Interviewer: What makes this patch of protein hard to bind?

Designer: It asks for two things at once. The site is mostly helical, and it sets tryptophans, tyrosines and a proline among several lysines. A binder has to cover the greasy, aromatic surface and also live with a lot of positive charge. Too polar, and the rings stay exposed; too greasy, and the lysines go unanswered.

Interviewer: The target is a TIR domain-containing protein from Flavobacteriales, and the binder is an 84-residue minibinder.
Target sequence: MSLITKDLLSRVTNYRKVNFSKELDTPEILNESFSINKKYDIFLSHSYLDKDEIASLKIYLEDFGFSVYIDWIEDYQLNRNSVTKETAKIIKYRMQNCKSLVYAFSRNSSLSKWMPWELGYFDGYKGLVAVLPISDYESDNFSGSEYLGIYPYITQNKIEGTDNYKLWIRENLNKYVMMDYWLTGTDPILRI
Starting binder: GDEDDDEFYEHMERSMKAIDLFYKFSVKQKKKVFKSLPKEKVDFDEDDDEIDDMDEDELISLFFRLFIRYQKEMVEAVEEVANQ

The predicted pose of the binder on its target:
Amino acid sequence: MSLITKDLLSRVTNYRKVNFSKELDTPEILNESFSINKKYDIFLSHSYLDKDEIASLKIYLEDFGFSVYIDWIEDYQLNRNSVTKETAKIIKYRMQNCKSLVYAFSRNSSLSKWMPWELGYFDGYKGLVAVLPISDYESDNFSGSEYLGIYPYITQNKIEGTDNYKLWIRENLNKYVMMDYWLTGTDPILRI
Amino acid sequence: GDEDDDEFYEHMERSMKAIDLFYKFSVKQKKKVFKSLPKEKVDFDEDDDEIDDMDEDELISLFFRLFIRYQKEMVEAVEEVANQ
Repeated sequence: MSLITKDLLSRVTNYRKVNFSKELDTPEILNESFSINKKYDIFLSHSYLDKDEIASLKIYLEDFGFSVYIDWIEDYQLNRNSVTKETAKIIKYRMQNCKSLVYAFSRNSSLSKWMPWELGYFDGYKGLVAVLPISDYESDNFSGSEYLGIYPYITQNKIEGTDNYKLWIRENLNKYVMMDYWLTGTDPILRI
Repeated sequence: GDEDDDEFYEHMERSMKAIDLFYKFSVKQKKKVFKSLPKEKVDFDEDDDEIDDMDEDELISLFFRLFIRYQKEMVEAVEEVANQ
């Protein structure tokens, strides 16, 4: 079992840039943001990761078969000083059209001021919330006592007896479920 | 409908203003927020002595943790301290 690392995400981005250098596809991400009724598996929220890291994480999650809505925190921070009904309506419909919220963070990054509101809304409305810690080093060791320790966290690991990697929703080393099943309502299962 | 959108906007705006106010509060004001919480409605382990010993980063972390579960109570507590 391992946490998702910055190095892993960097390799995903470098592979994609080499393989997609002939096709510039950046505008489609923005176009998807304008479709208010589009359904997503994941509302991706984050703590001050840069745009390249966020794009890498989106690609990484999509490679596992999940659709991902990116919330542009910098846009939220600018709109925070002039919050409008239009901004709130977009946020509301995007949150309502995502199955889950995933909050990505690095251990050393500052918390987003929007994070407690976004998590509180999803927790009260849908209940499918997980955190995605991004580690500097490969480690199985996530204490769960950090700011967000009441939520399960995401790890990468093989399906036992195969070479197929999956994402897992984990409460601890012994209590987990494959993310595909979690998104359909299956809670983490205690494994003795 | 449009009325649900307006209620969402007003709740969101009020919530984000409270978070911004808390962030800008002095350490003393931040501590007052937690000490003013209705104990019968907001369940948390930290007592007043533990809160008094917290630094600003710890106070922000506690605020965010409680805000996730107790948005209404946290917003009201922040607004009360802001009016003192």

Designer: Nothing here has been measured in a lab: the structures and the binding outcomes are all computed predictions. Each mutant is built on the best design so far, and its swaps are kept only if it is predicted to bind better.

Interviewer: Start with helix 1 of the binder. Does pairing Y to W at position 9 with D to W at position 20 compromise recognition of the target?

Designer: Yes, recognition is predicted to be compromised, so both swaps are dropped. Y9 packs on the target's T84, K85 and A88, while D20 forms a salt bridge with its K113. The model settles on no clear placement for either tryptophan. A likely factor is charge: tryptophan can't replace the acid facing K113.

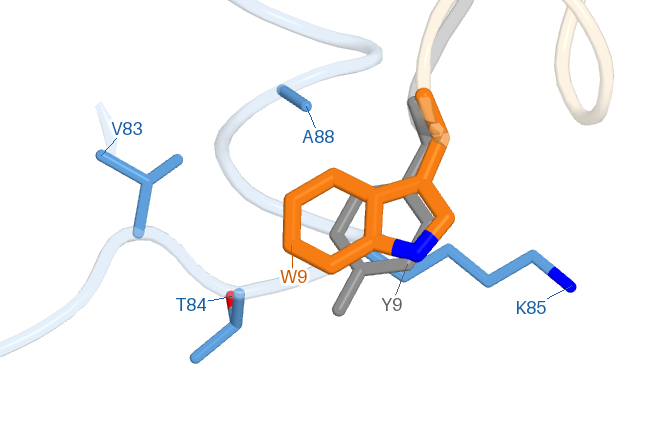
Close-up of Y to W at position 9, with the old side chain in gray, the new one in orange and target residues V83, T84, K85 and A88 in blue. The close-ups each come from a single predicted structure, whose polar contacts are dashed; the description keeps to bonds found in a majority of the models.

Interviewer: D to P at position 5, Y to R at 23, S to D at 61 and R to I at 65: good idea or bad idea for binding?

Designer: Bad idea; predicted binding drops, and the best design so far stands. D5, near the start of helix 1, packs on the target's K89, bridges to K92 and hydrogen-bonds to Y93. P5 keeps none of that. R23 and D61 make only slight contact, although I65, on helix 4, does gain packing on Y147. Losing the acid beside K92 probably hurts, but four swaps came together.

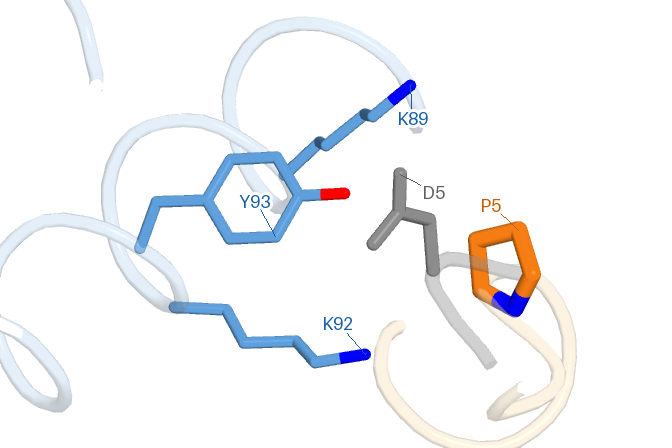
Close-up of D to P at position 5, with target residues K89, K92 and Y93.

Interviewer: Tell me whether F to W at position 8, Y to W at 9, F to L at 64 and Q to R at 71 affect how the binder binds the target.

Designer: They seem to: binding is predicted to weaken, and none of them is kept. F8 sits against the target's A88, K92, W117 and Y121, F64 covers L111, M115 and P116, and Q71 hydrogen-bonds to the backbone of W117. None of the new side chains gets a reliable position, so contacts can't divide the blame. Two bulkier tryptophans side by side may simply crowd the site.

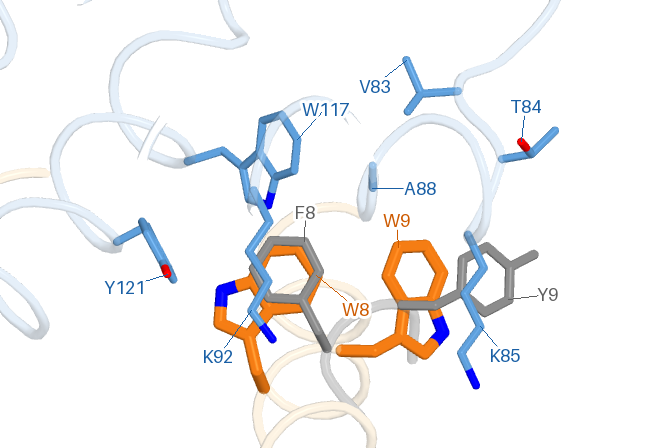
Close-up of F to W at position 8 and Y to W at position 9, with target residues V83, T84, K85, A88, K92, W117 and Y121.

Interviewer: Is the mutant with D to Y at position 4, F to Q at 8, F to W at 67 and I to V at 68 an upgrade?

Designer: No, a downgrade, and a large one by prediction, so the design is unchanged. D4 has only a marginal contact with K92. F67 packs on the target's P116, and I68 on P116, L119 and Y151. The mutant's side chains can't be placed with confidence. One plausible cost is Q8, a polar group where an aromatic ring met W117 and Y121.

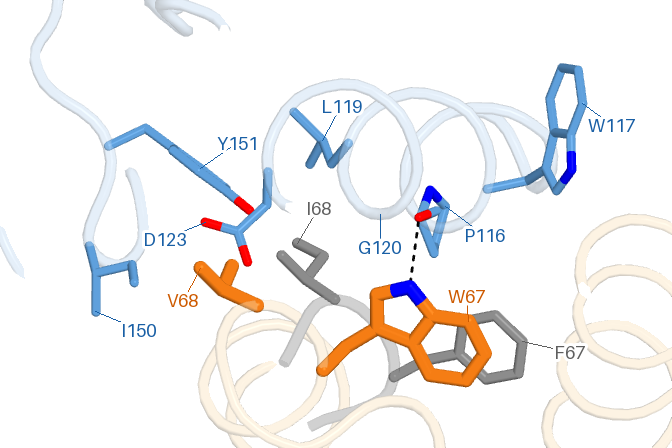
Close-up of F to W at position 67 and I to V at position 68, with target residues P116, W117, L119, G120, D123, I150 and Y151.

Interviewer: Would you be able to tell me whether S to H at position 61 with Q to M at 71 damages the interface between this binder and the target?

Designer: No, it likely benefits binding, and both swaps carry forward. S61 packs only on the target's Y147; H61 reaches L111 as well. At the start of helix 5, M71 gives up the hydrogen bond to the W117 backbone but packs on W117 and G120. S15 also gains contact with W117. I'd infer that more apolar surface suits this tryptophan, though the two swaps aren't separated.

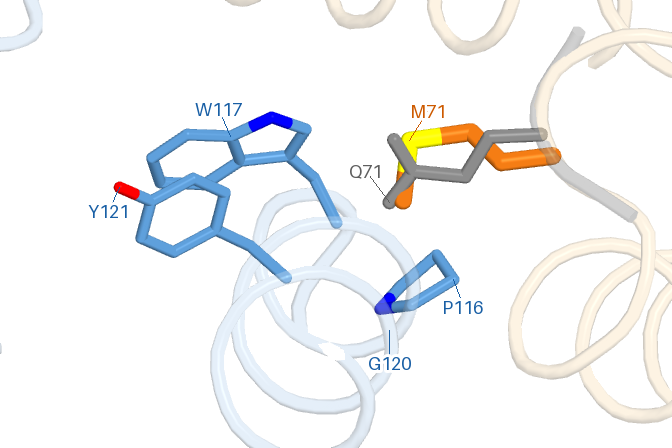
Close-up of Q to M at position 71, with target residues P116, W117, G120 and Y121.

Interviewer: Tell me if Y to K at position 9 together with F to D at 67 compromises binding.

Designer: Yes, binding is compromised, with a large predicted drop, and the best design so far stays put. Y9 still packs on T84, K85 and A88, and F67 on P116. Neither replacement has a dependable modelled position. The chemistry looks poor, though: K9 would bring a positive charge close to the target's K85, and D67 puts a charge where a ring met proline.

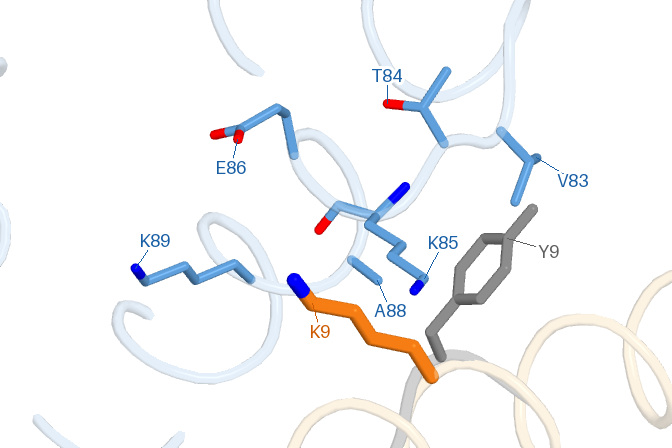
Close-up of Y to K at position 9, laid onto the earlier design's pose, with target residues V83, T84, K85, E86, A88 and K89.

Interviewer: Does combining Y to L at position 9, M to N at 16, D to K at 20 and F to N at 64 compromise recognition of the target?

Designer: Yes, recognition is predicted to be badly compromised, and all four are discarded. M16 packs on the target's K113, W114 and W117, just along helix 1 from D20 and its salt bridge. The mutant's contacts can't be read with any certainty. Still, K20 would set like charge against K113, which likely contributes.

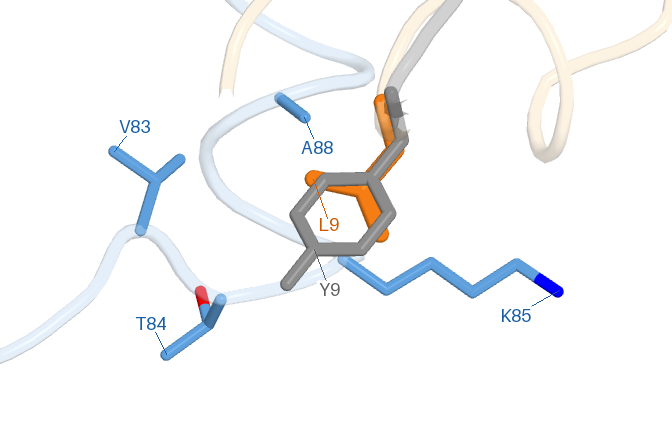
Close-up of Y to L at position 9, with target residues V83, T84, K85 and A88.

Interviewer: Two on helix 4, then. F to L at position 64 and F to M at 67: good idea or bad idea for binding?

Designer: Bad idea; predicted affinity drops, and both phenylalanines stay. L64 keeps M115 and P116 but loses L111, and M67 has only a faint touch on P116. D4 picks up a backbone hydrogen bond to K92, which evidently isn't enough. Less aromatic surface over this patch is a reasonable explanation, but the pair can't be split.

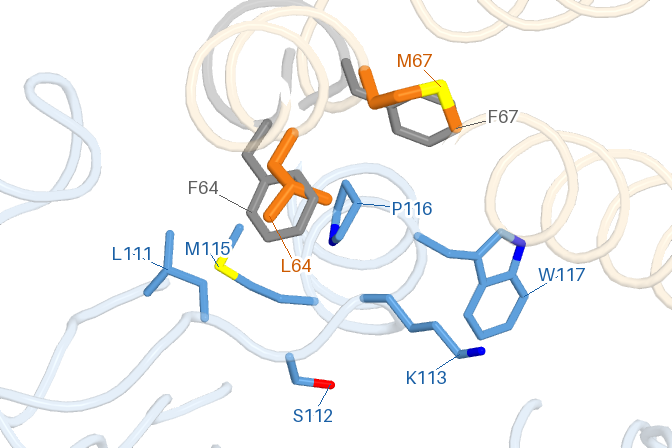
Close-up of F to L at position 64 and F to M at position 67, with target residues L111, S112, K113, M115, P116 and W117.

Interviewer: Tell me whether M to Q at position 16 and I to V at 68 affect how the binder binds the target.

Designer: They seem to: binding is predicted to weaken, and neither swap is kept. Q16 loses K113 and only grazes W114 and W117. V68 holds the same P116, L119 and Y151 contacts as I68, and R69 adds packing on I150. The contacts point towards position 16, where a polar amide probably suits two tryptophans less well than methionine does.

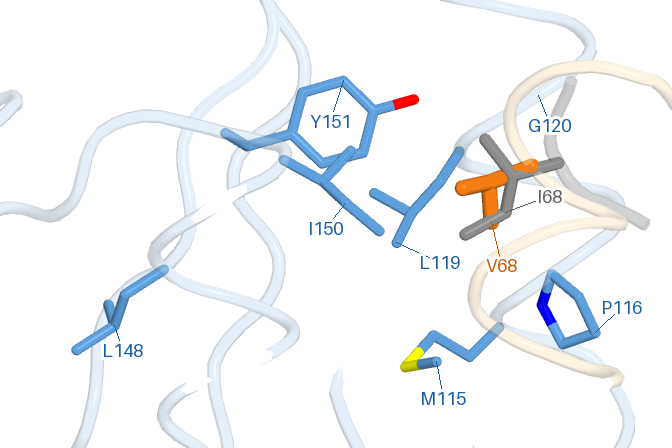
Close-up of I to V at position 68, with target residues M115, P116, L119, G120, L148, I150 and Y151.

Interviewer: Is M to Q at position 16 an upgrade when it comes with I to Y at 19?

Designer: No, a downgrade, again a large one in the predictions, so M16 and I19 remain. Q16 keeps K113 and W114 but loses W117. Y19 still packs on K113 and P116 and adds a hydrogen bond to the backbone of S110. Around them, S15 loses W117, Y23 loses K113 and F64 loses L111. Perhaps the larger tyrosine pushes its neighbours out of place.

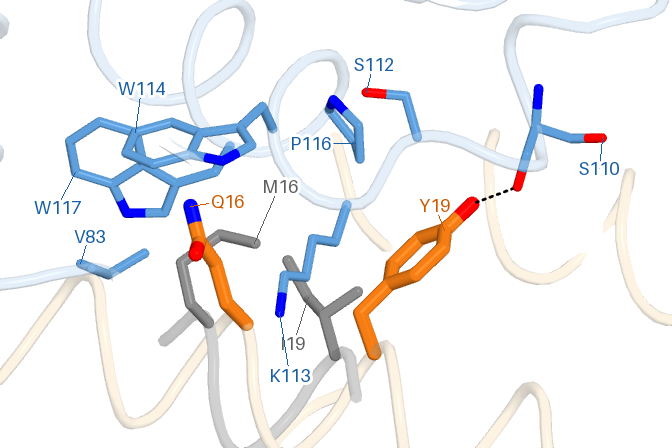
Close-up of M to Q at position 16 and I to Y at position 19, with target residues V83, S110, S112, K113, W114, P116 and W117.

Interviewer: Would you be able to tell me whether M to V at position 16 with F to L at 64 damages the interface between this binder and the target?

Designer: No, it likely benefits binding, by a large margin, and this mutant becomes the best design so far. V16 keeps all three of M16's contacts. L64 exchanges L111 and M115 for S110 and Y147 while holding P116. I19 gains W117, and Y23 hydrogen-bonds to the S110 backbone. D20 now packs on K113 without the salt bridge, and I68 loses P116. Smaller apolar side chains may let the helices settle closer, but the swaps share the credit.

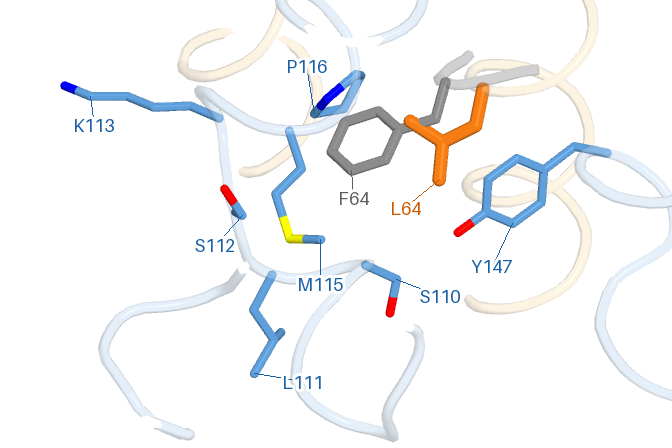
Close-up of F to L at position 64, with target residues S110, L111, S112, K113, M115, P116 and Y147.

Interviewer: Tell me if E to D at position 3 and M to A at 71 compromise binding.

Designer: Yes, binding is predicted to be compromised, and the design keeps E3 and M71. Position 3 has no steady contact before or after. A71 loses both W117 and G120, most likely because alanine is too short to reach them. Nearby, H61 loses Y147 and Y23 loses its hydrogen bond, while I60 gains L111 and I68 gains D123.

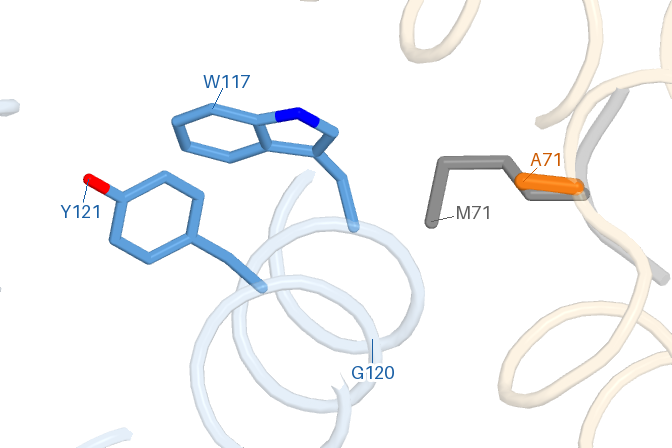
Close-up of M to A at position 71, with target residues W117, G120 and Y121.

Interviewer: Does F to I at position 44, in a loop, with E to V at 73, on helix 5, compromise recognition of the target?

Designer: No, recognition is predicted to be about the same, so the mutant isn't adopted. Neither position touches the target in either version. Some contacts shift elsewhere: I60 gains L111, while Y23 loses its hydrogen bond, L64 loses S110 and R65 loses Y147. Those losses don't show up in the outcome, and the contacts don't tell us why.

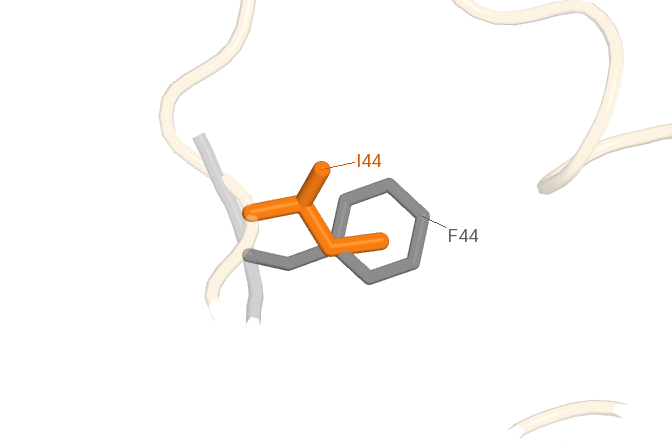
Close-up of F to I at position 44, where no target residue is near enough to be drawn.

Interviewer: D to E at position 2, S to Q at 15, E to V at 73 and V to A at 75: good idea or bad idea for binding?

Designer: Good idea; predicted affinity rises, and all four swaps are kept. Only position 15 touches the target: S15 packs on W117, and Q15 does so while adding a hydrogen bond to it. L64 loses S110 and F67 loses P116. Q15's longer, polar side chain is the likeliest contributor, though nothing here tests it alone.

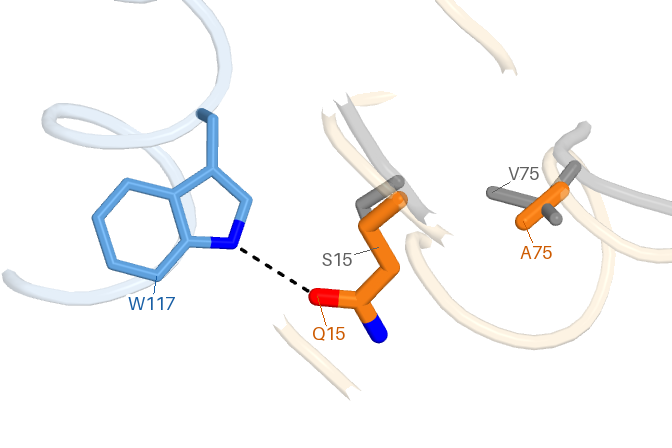
Close-up of S to Q at position 15 and V to A at position 75, with target residue W117.

Interviewer: Tell me whether E to D at position 2, I to A at 19, D to E at 20 and L to E at 64 affect how the binder binds the target.

Designer: They seem to: binding is predicted to weaken greatly, and the best design so far holds. I19 packs on K113, P116 and W117, D20 on K113, and L64 on P116 and Y147. The mutant's own contacts can't be trusted. A charged E64 in place of a greasy leucine is a probable part of the problem.

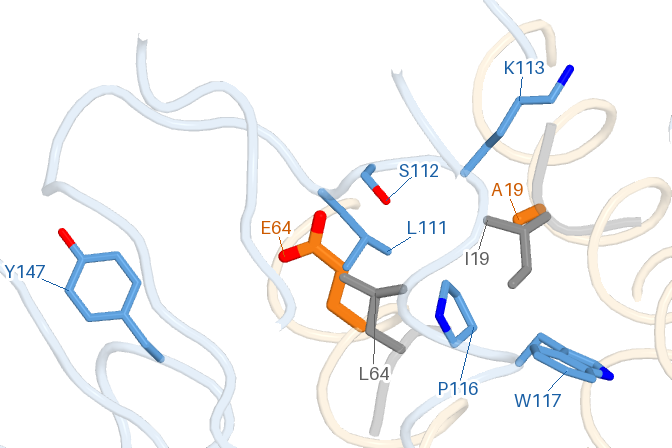
Close-up of I to A at position 19 and L to E at position 64, with target residues L111, S112, K113, P116, W117 and Y147.

Interviewer: So which design comes out on top?

Designer: The mutant that brought in Q15, predicted to bind far better than the starting design.
Final binder: GEEDDDEFYEHMERQVKAIDLFYKFSVKQKKKVFKSLPKEKVDFDEDDDEIDDMDEDELIHLFLRLFIRYMKVMAEAVEEVANQ

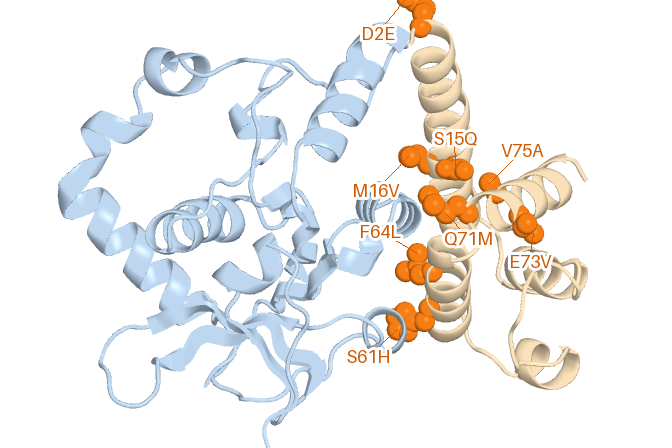
The whole final complex, with the target in pale blue, the binder in pale orange and the side chains that differ from the start as orange spheres.

Interviewer: What does this target want from a binder?

Designer: The predictions favor a mostly apolar face on helices 1 and 4, finished by M71 on helix 5, with polar groups at chosen spots. F8, V16, I19 and M71 all meet W117. Glutamine or asparagine at 16 appears only in losing mutants, while valine arrives in a winning one. At 71, methionine looks better than alanine, which is too short.

On helix 4, F67 and I68 are best left alone, since every mutant changing them does worse. Position 64 depends on context: leucine loses in two combinations but wins beside V16, and asparagine and glutamate appear only in losers.

For the lysines, keep D5 near K89 and K92, and D20 by K113. D20's salt bridge is gone from the final model, so the bridge itself may not be essential. Keep Y9 too: tryptophan, lysine and leucine there all come with losses. Q15 shows where a polar group can help, touching W117 while also hydrogen-bonding to it.

What to avoid is charge on the greasy patch, positive charge facing the lysines, and oversized side chains in packed spots. Most of these swaps were tried in groups, so treat each as a lead to test alone.